User: The target is a DUF4926 domain-containing protein from Gammaproteobacteria, and the binder is a nanobody, numbered sequentially along its chain.

Target: MCLGCFKSLREYDVVKVITEVKEQPKIEIGDIGTILLIFNNGEAFEVENILNNGDTKWQSTLTRKQIKWVKASE

Starting binder: QVQLQESGGGLVQAGGSLRLSCAASGSISDAYRVGWYRQAPGKEREQVAGIFKNGRTYYADSVKGRFTISRDNDTVYLQMNSLKPEDTAVYYCAARYISRGEYYERYDYWGQGTQVTVSS

The two are predicted to dock like this:
Amino acid sequence: MCLGCFKSLREYDVVKVITEVKEQPKIEIGDIGTILLIFNNGEAFEVENILNNGDTKWQSTLTRKQIKWVKASE
Amino acid sequence: QVQLQESGGGLVQAGGSLRLSCAASGSISDAYRVGWYRQAPGKEREQVAGIFKNGRTYYADSVKGRFTISRDNDTVYLQMNSLKPEDTAVYYCAARYISRGEYYERYDYWGQGTQVTVSS
């Protein structure tokens, strides 16, 4: 069993959006984001997606159900 | 407000090295992320490297193994080794902040840029 697969998400972990985010059309399923802040007892995450040119595509508060862990901060 | 100033650019022969610095007039240590970007004439600005407050780094594929980002107090550095003519560009640093206030507002500051020219 992979213990790392069950770890809590940490600040600056890379995540992927896996659900539609209602009323936020800039957020697309498959978008890669970085966790900036964690709150609500680890159930809510402030996430940003930054484009290659450095512009912010979006920033939003997402729940654990809306995201999938991609990799640790390193 | 924070003002960023890049330094360390210049003219260098291919295969050479340069070290860029990004210094802040305010606290850069509170930035959750500091990044280096570059823009060559006629091209869109692109990510080069970055460092998070926790020390995590990231690099564009085109510079991996040649460039190293690091931080020392209120200065962020970009060590550029094995430079190639295609690394010629204006290099910018950007510092990114987020407030923990009512709305988790983000704000960014960008430097004015420093020219790097790599000759053959």

What is the site like?

Reply: Target strands carry the hydrophobic Tyr12, Leu36, Leu37, Phe39 and Ile50 alongside acidic Glu46 and Glu48, with a polar loop from Asn52 to Thr56. All structures and binding outcomes here are predictions, with no measurements behind them.

User: With the starting binder as the current lead, how would you categorise R33Y?

Reply: Strongly affinity-reducing, by prediction. The binder's Arg33, in CDR1, forms a salt bridge with the target's Glu48 and rests against Ile50. Tyrosine cannot supply that charge, which may be why no reliable pose emerges.

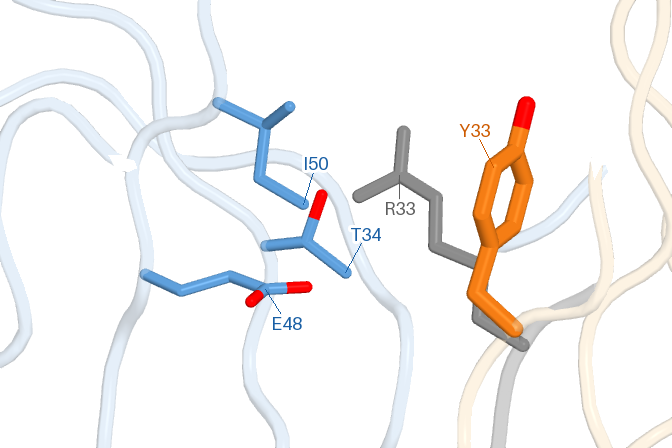
R33Y overlaid on the earlier pose near Glu48 and Ile50, with the old side chain gray, the new orange and target residues blue. In every panel, a dashed line is a polar contact in that particular model; the text follows the consensus of the predictions, so the two can differ.

User: Does R33I+R96T+Y104K reduce binding?

Reply: Yes, predicted binding drops sharply, with no dependable pose. Besides Arg33, this replaces the binder's CDR3 residues Arg96, which hydrogen-bonds to the target's Gly54 backbone, and Tyr104, which covers Leu37, Phe39 and Glu46. Their effects cannot be separated.

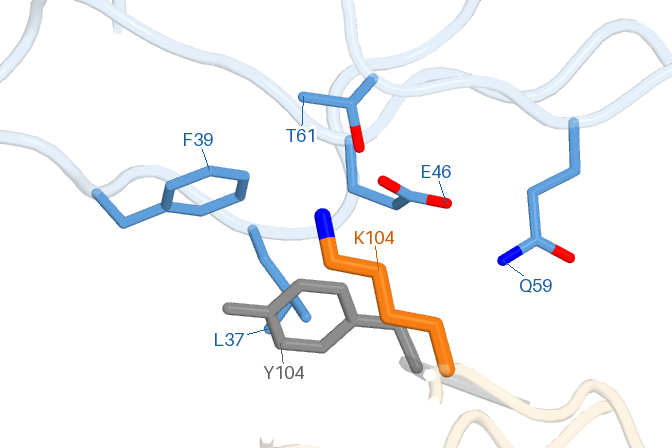
Y104K overlaid on the earlier pose near target Leu37, Phe39 and Glu46.

User: What is your best estimate for R106M?

Reply: It weakens binding greatly, by this estimate, leaving the pose uncertain. The binder's Arg106, in CDR3, pairs with the target's Glu48 and hydrogen-bonds to Thr56. Methionine offers length but probably lacks the polarity needed.

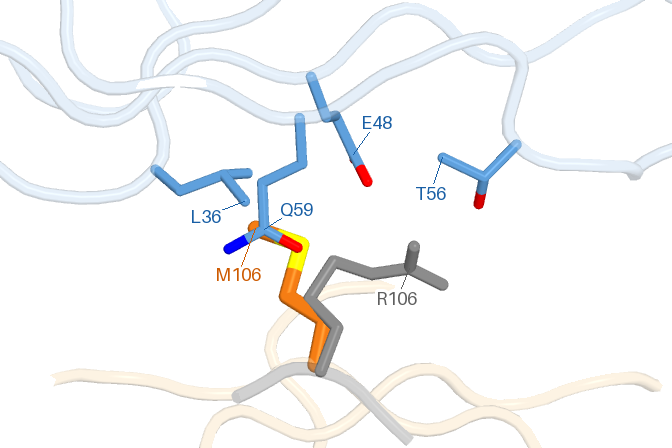
R106M overlaid on the earlier pose near target Glu48, Thr56 and Gln59.

User: Say what R33V does to the interaction.

Reply: It loosens the modelled interaction. The binder docks differently, with valine only grazing the target's Leu37. Losing the charge pair with Glu48 again seems the likely cause.

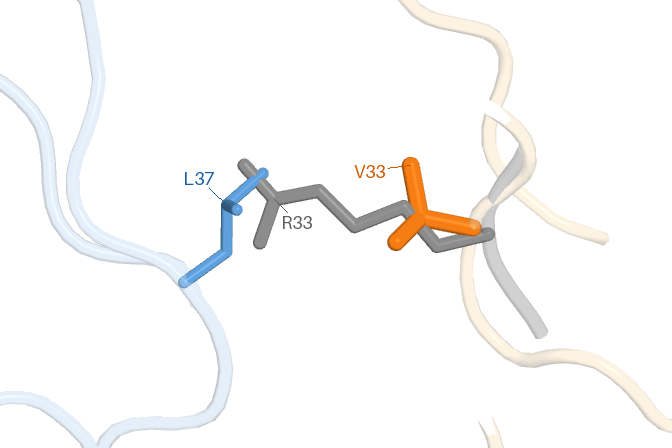
R33V near target Leu37, with the old binder overlaid on the new pose.

User: Would R56Y+R96H+Y104D compromise the binder's hold?

Reply: Yes, severely, by prediction; no convincing pose remains. The binder's Arg56, in CDR2, lies against the target's Glu74. The candidate removes this arginine and Arg96, and puts aspartate where Tyr104 meets the target's Glu46, plausibly a poor match for an acidic surface.

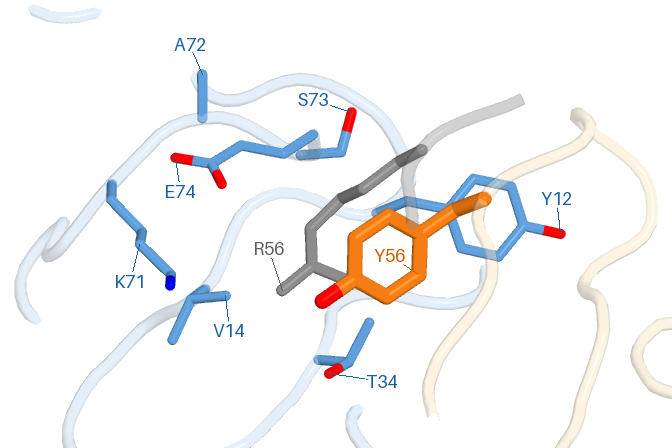
R56Y near target Tyr12, Ser73 and Glu74.

User: Categorise Y32Q+K53R+N54D.

Reply: Strongly affinity-reducing in the model, with no settled pose. The binder's Tyr32 in CDR1 and Lys53 and Asn54 in CDR2 all touch the target's Tyr12, while Tyr32 also meets Leu36 and hydrogen-bonds to Glu48. Disturbing this whole cluster may be too much.

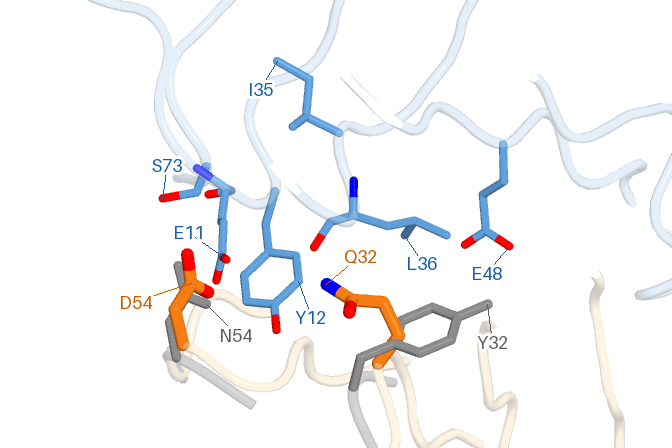
Y32Q and N54D overlaid on the earlier pose near target Tyr12, Leu36 and Glu48.

User: Does Y32N+I98M+D108E reduce binding?

Reply: No, it increases predicted binding, and this candidate becomes the current lead. The binder's Asn32 trades tyrosine's contacts for a hydrogen bond to the target's Tyr12. In CDR3, Met98 keeps isoleucine's contact with Leu36 and Leu37, and Glu108 stays peripheral. The binder's Arg33 and Thr57 gain hydrogen bonds to Thr34 and the Glu74 backbone respectively, though Arg106 releases Glu48. No mutation can be credited alone.

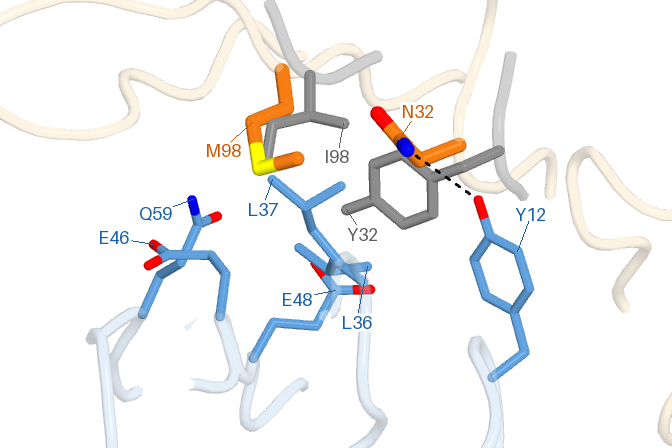
I98M and Y32N near target Tyr12, Leu36 and Leu37.

User: How do you expect F52R+Y59H+M98I to affect binding?

Reply: It weakens it greatly, by this estimate, and no trustworthy pose appears. In the binder's CDR2, Phe52 sits against the target's Tyr12, Thr34 and Ser73, while Tyr59 has no stable contact. Position 98 reverts to isoleucine. Replacing the ring at 52 with a charge is a plausible, unproven cause.

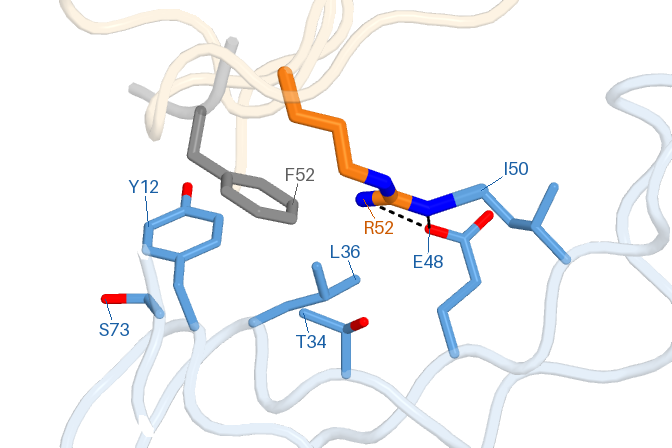
F52R near target Tyr12, Thr34 and Ser73.

User: What does R56F do to the interaction?

Reply: It loosens the predicted interaction greatly, leaving no clear pose. In the current lead, Arg56 forms a salt bridge with the target's Asp13, despite the like-charged Arg10 nearby. Phenylalanine presumably forfeits that attraction.

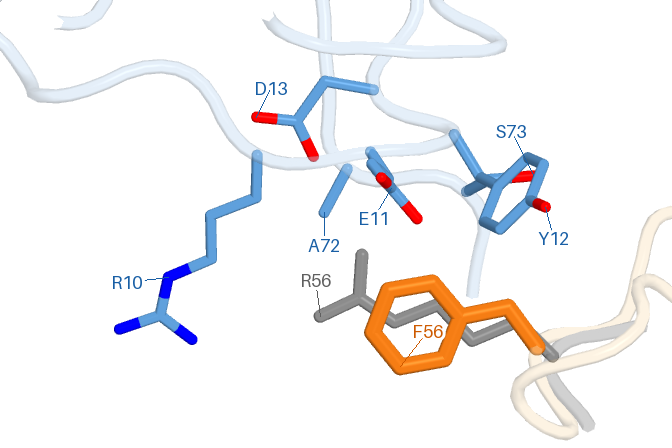
R56F near target Arg10, Asp13 and Ser73.

User: Would Y58K compromise the hold?

Reply: Yes, it is expected to. The binder's Tyr58, in CDR2, has no lasting contact, and lysine only brushes the target's Ile50 and Leu51. The effect may be indirect: the binder's Arg33 switches from Thr34 to Gly54 and Thr56, and framework residues Tyr37 and Arg45 lose contacts with Asn53.

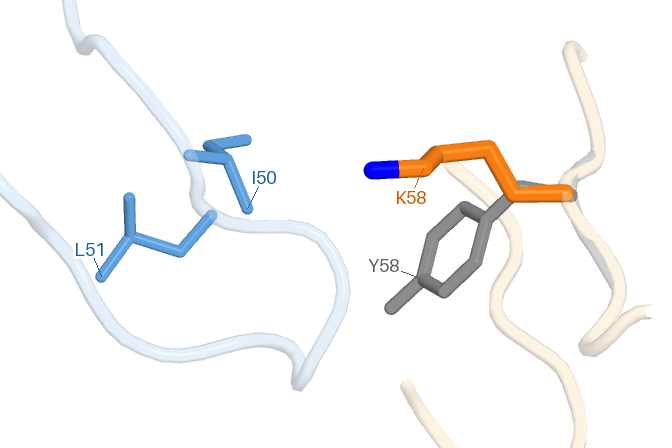
Y58K near target Ile50 and Leu51, with the old binder overlaid on the new pose.

User: Categorise R106K.

Reply: Affinity-reducing, as predicted. Lysine keeps the charge but loses arginine's hydrogen bond to the target's Thr56, and the binder's Tyr104 leaves Phe39. Arginine's reach and hydrogen bonding seem to matter beyond charge.

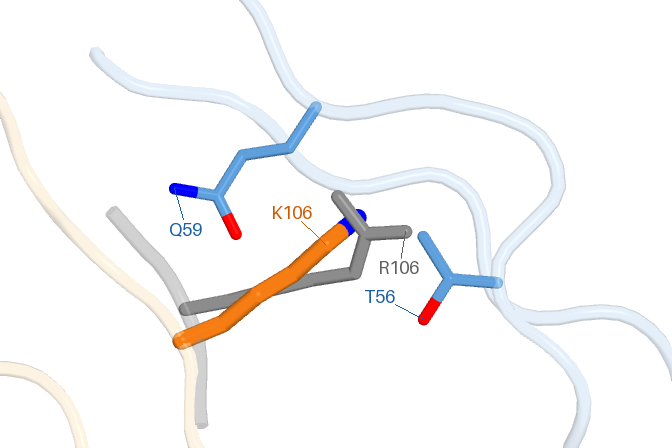
R106K near target Thr56 and Gln59.

User: Does Y59K reduce binding?

Reply: No, predicted binding increases, making this the current lead. Neither side chain at this CDR2 position steadily touches the target, and the binder's Met98 loses contact with Leu37, so the contacts do not explain the gain.

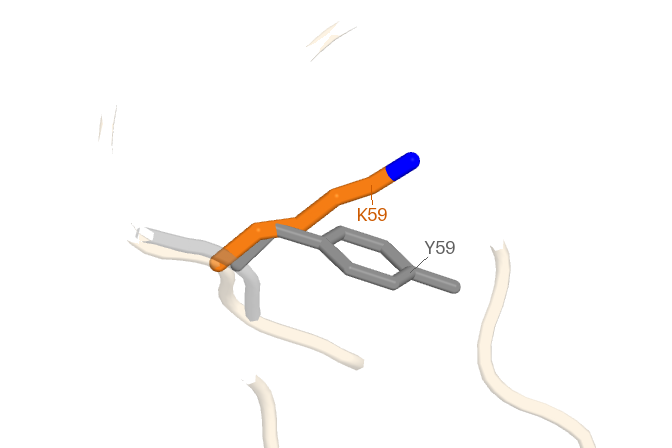
Y59K, with no target residue close enough to draw.

User: What is your estimate for N32Y+F52Y+E102G?

Reply: It weakens binding greatly, by this estimate. The binder's Tyr32 and Tyr52 both hydrogen-bond to the target's Glu48, while Arg33 loses its bonds to Glu48 and Thr34. The hydroxyls may displace a more valuable salt bridge. Position 102, in CDR3, has no stable contact either way.

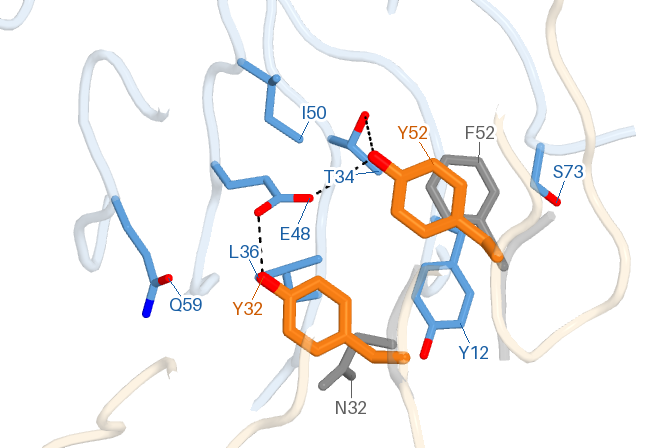
F52Y and N32Y near target Tyr12, Thr34 and Glu48.

User: Say what R33S+R96L+R106H does.

Reply: It loosens the modelled interaction greatly. In the current lead, Arg33 and Arg96 pair with the target's Glu48, and Arg96 and Arg106 hydrogen-bond to Thr56. Apparently unanchored, the binder docks differently, with Ser33 free and Leu96 and His106 against the target's Tyr12.

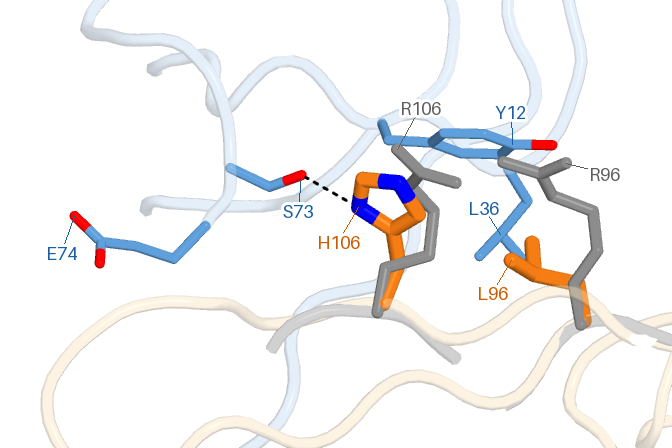
R96L and R106H near target Tyr12, Leu36 and Glu74, with the old binder overlaid on the new pose.

User: Would N32G+K53Y+N54E compromise the hold?

Reply: Yes, severely, in the prediction, and no credible pose results. All these binder positions meet the target's Tyr12. Glycine cannot make Asn32's side-chain hydrogen bond, and the added acid may be unwelcome, but neither effect is isolated.

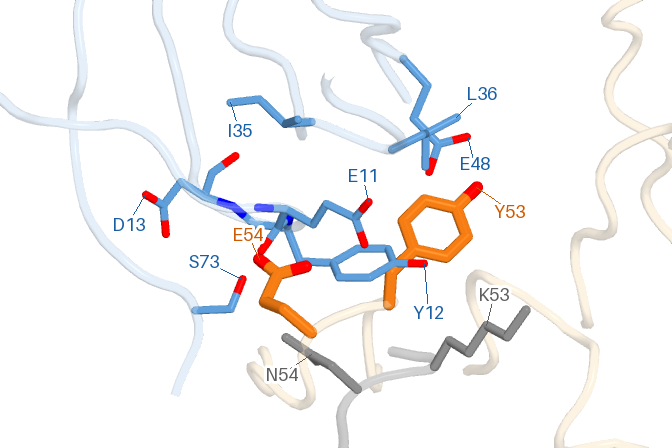
K53Y and N54E overlaid on the earlier pose near target Glu11, Tyr12 and Asp13.

User: Categorise R33Y+F52T+Y104M.

Reply: Strongly affinity-reducing, as computed, without a reliable pose. The binder loses its Arg33 salt bridge and the rings facing the target's Tyr12 and Phe39. R33Y alone harms the starting binder, so the other mutations' share is unclear.

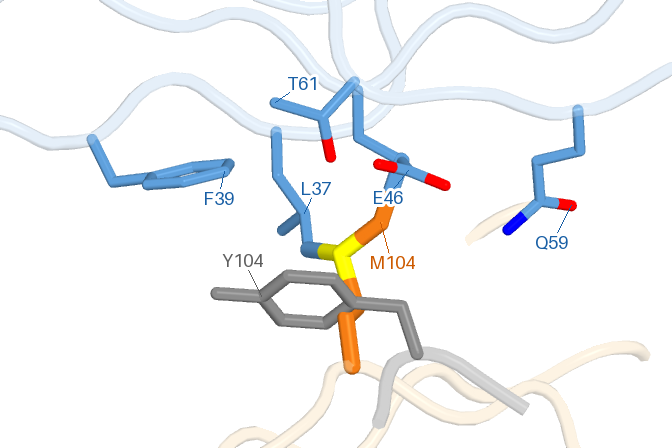
Y104M near target Leu37, Phe39 and Glu46.

User: Does N32Y+R33Y+R96K reduce binding?

Reply: Yes, markedly, by prediction. The binder adopts another pose, with Tyr32 on the target's Tyr12 and Leu36, Tyr33 on Leu37, and Lys96 paired with Glu11. These contacts seem not to compensate for the arginines at Glu48.

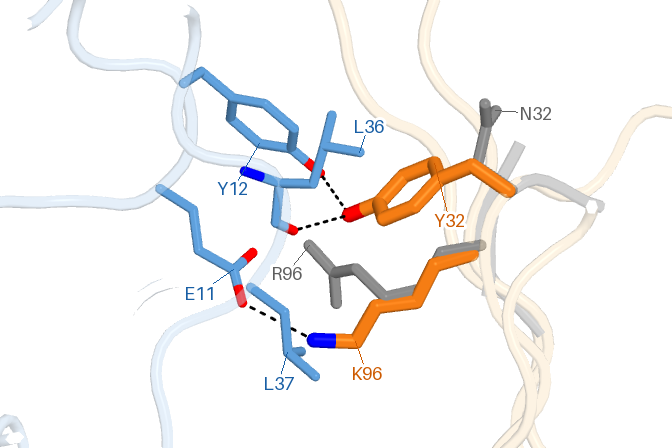
R96K and N32Y near target Glu11, Tyr12 and Leu36, with the old binder overlaid on the new pose.

User: What is your estimate for F52Q+K53I+R56Q?

Reply: It weakens binding greatly, by this estimate, and the pose shifts. The binder's Ile53 still touches the target's Tyr12, but Gln52 leaves that ring, hydrogen-bonding to Thr34, and Gln56 lacks the Asp13 salt bridge. That loss fits the R56F result.

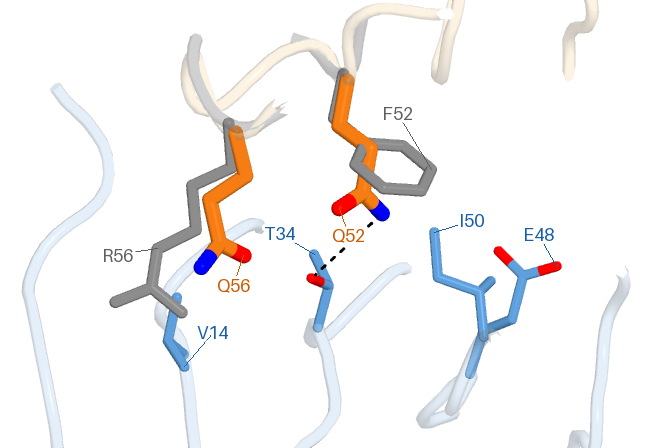
R56Q and F52Q near target Val14, Thr34 and Ile50, with the old binder overlaid on the new pose.

User: What does R33Y+F52Y+K59Y do to the interaction?

Reply: It loosens the predicted interaction greatly. The binder's Tyr52 hydrogen-bonds to the target's Thr34 and Glu48, but Tyr33 and Tyr59 make no stable contact, and Arg96 releases Thr56. A hydroxyl again looks a poor substitute for arginine at Glu48.

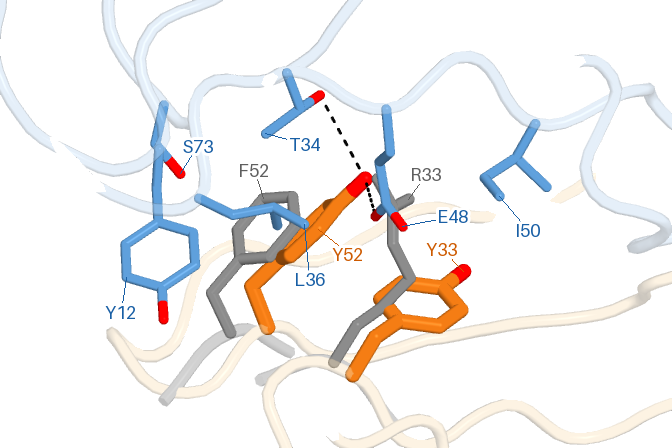
F52Y and R33Y near target Tyr12, Thr34 and Glu48.

User: Which candidate is best overall?

Reply: The one carrying Y32N+Y59K+I98M+D108E, predicted to bind better than the start, with a confidently modelled interface.

Its sequence: QVQLQESGGGLVQAGGSLRLSCAASGSISDANRVGWYRQAPGKEREQVAGIFKNGRTYKADSVKGRFTISRDNDTVYLQMNSLKPEDTAVYYCAARYMSRGEYYERYEYWGQGTQVTVSS

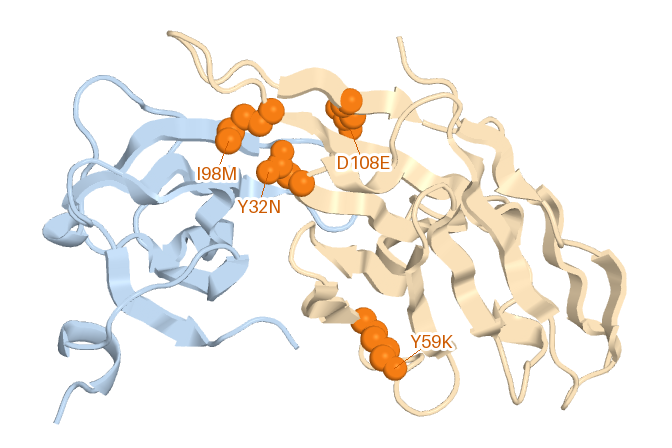
The final complex, with the target pale blue, the binder pale orange and side chains differing from the start as orange spheres.

User: What does this target want from a binder?

Reply: The predictions favor arginines at binder positions 33, 56 and 106, facing the target's Glu48, Asp13 and Thr56 respectively. Arg96, also at Glu48, looks valuable but is never changed alone. The same caution covers Asn32 and Phe52 at the target's Tyr12, Met98 at Leu36, and Tyr104 over Leu37 and Phe39, which suggest a small polar side chain at 32 and hydrophobic or aromatic ones at the others. The binder's framework residues Tyr37, Arg45, Gln47 and Trp110 hold the target's loop from Asn52 to Asp55.

Lysine is favored at binder position 59 but not at 58 or 106. The predictions argue against uncharged replacements for the interface arginines and, more tentatively, against added acids near this acidic site or hydroxyls that compete with Arg33 for Glu48.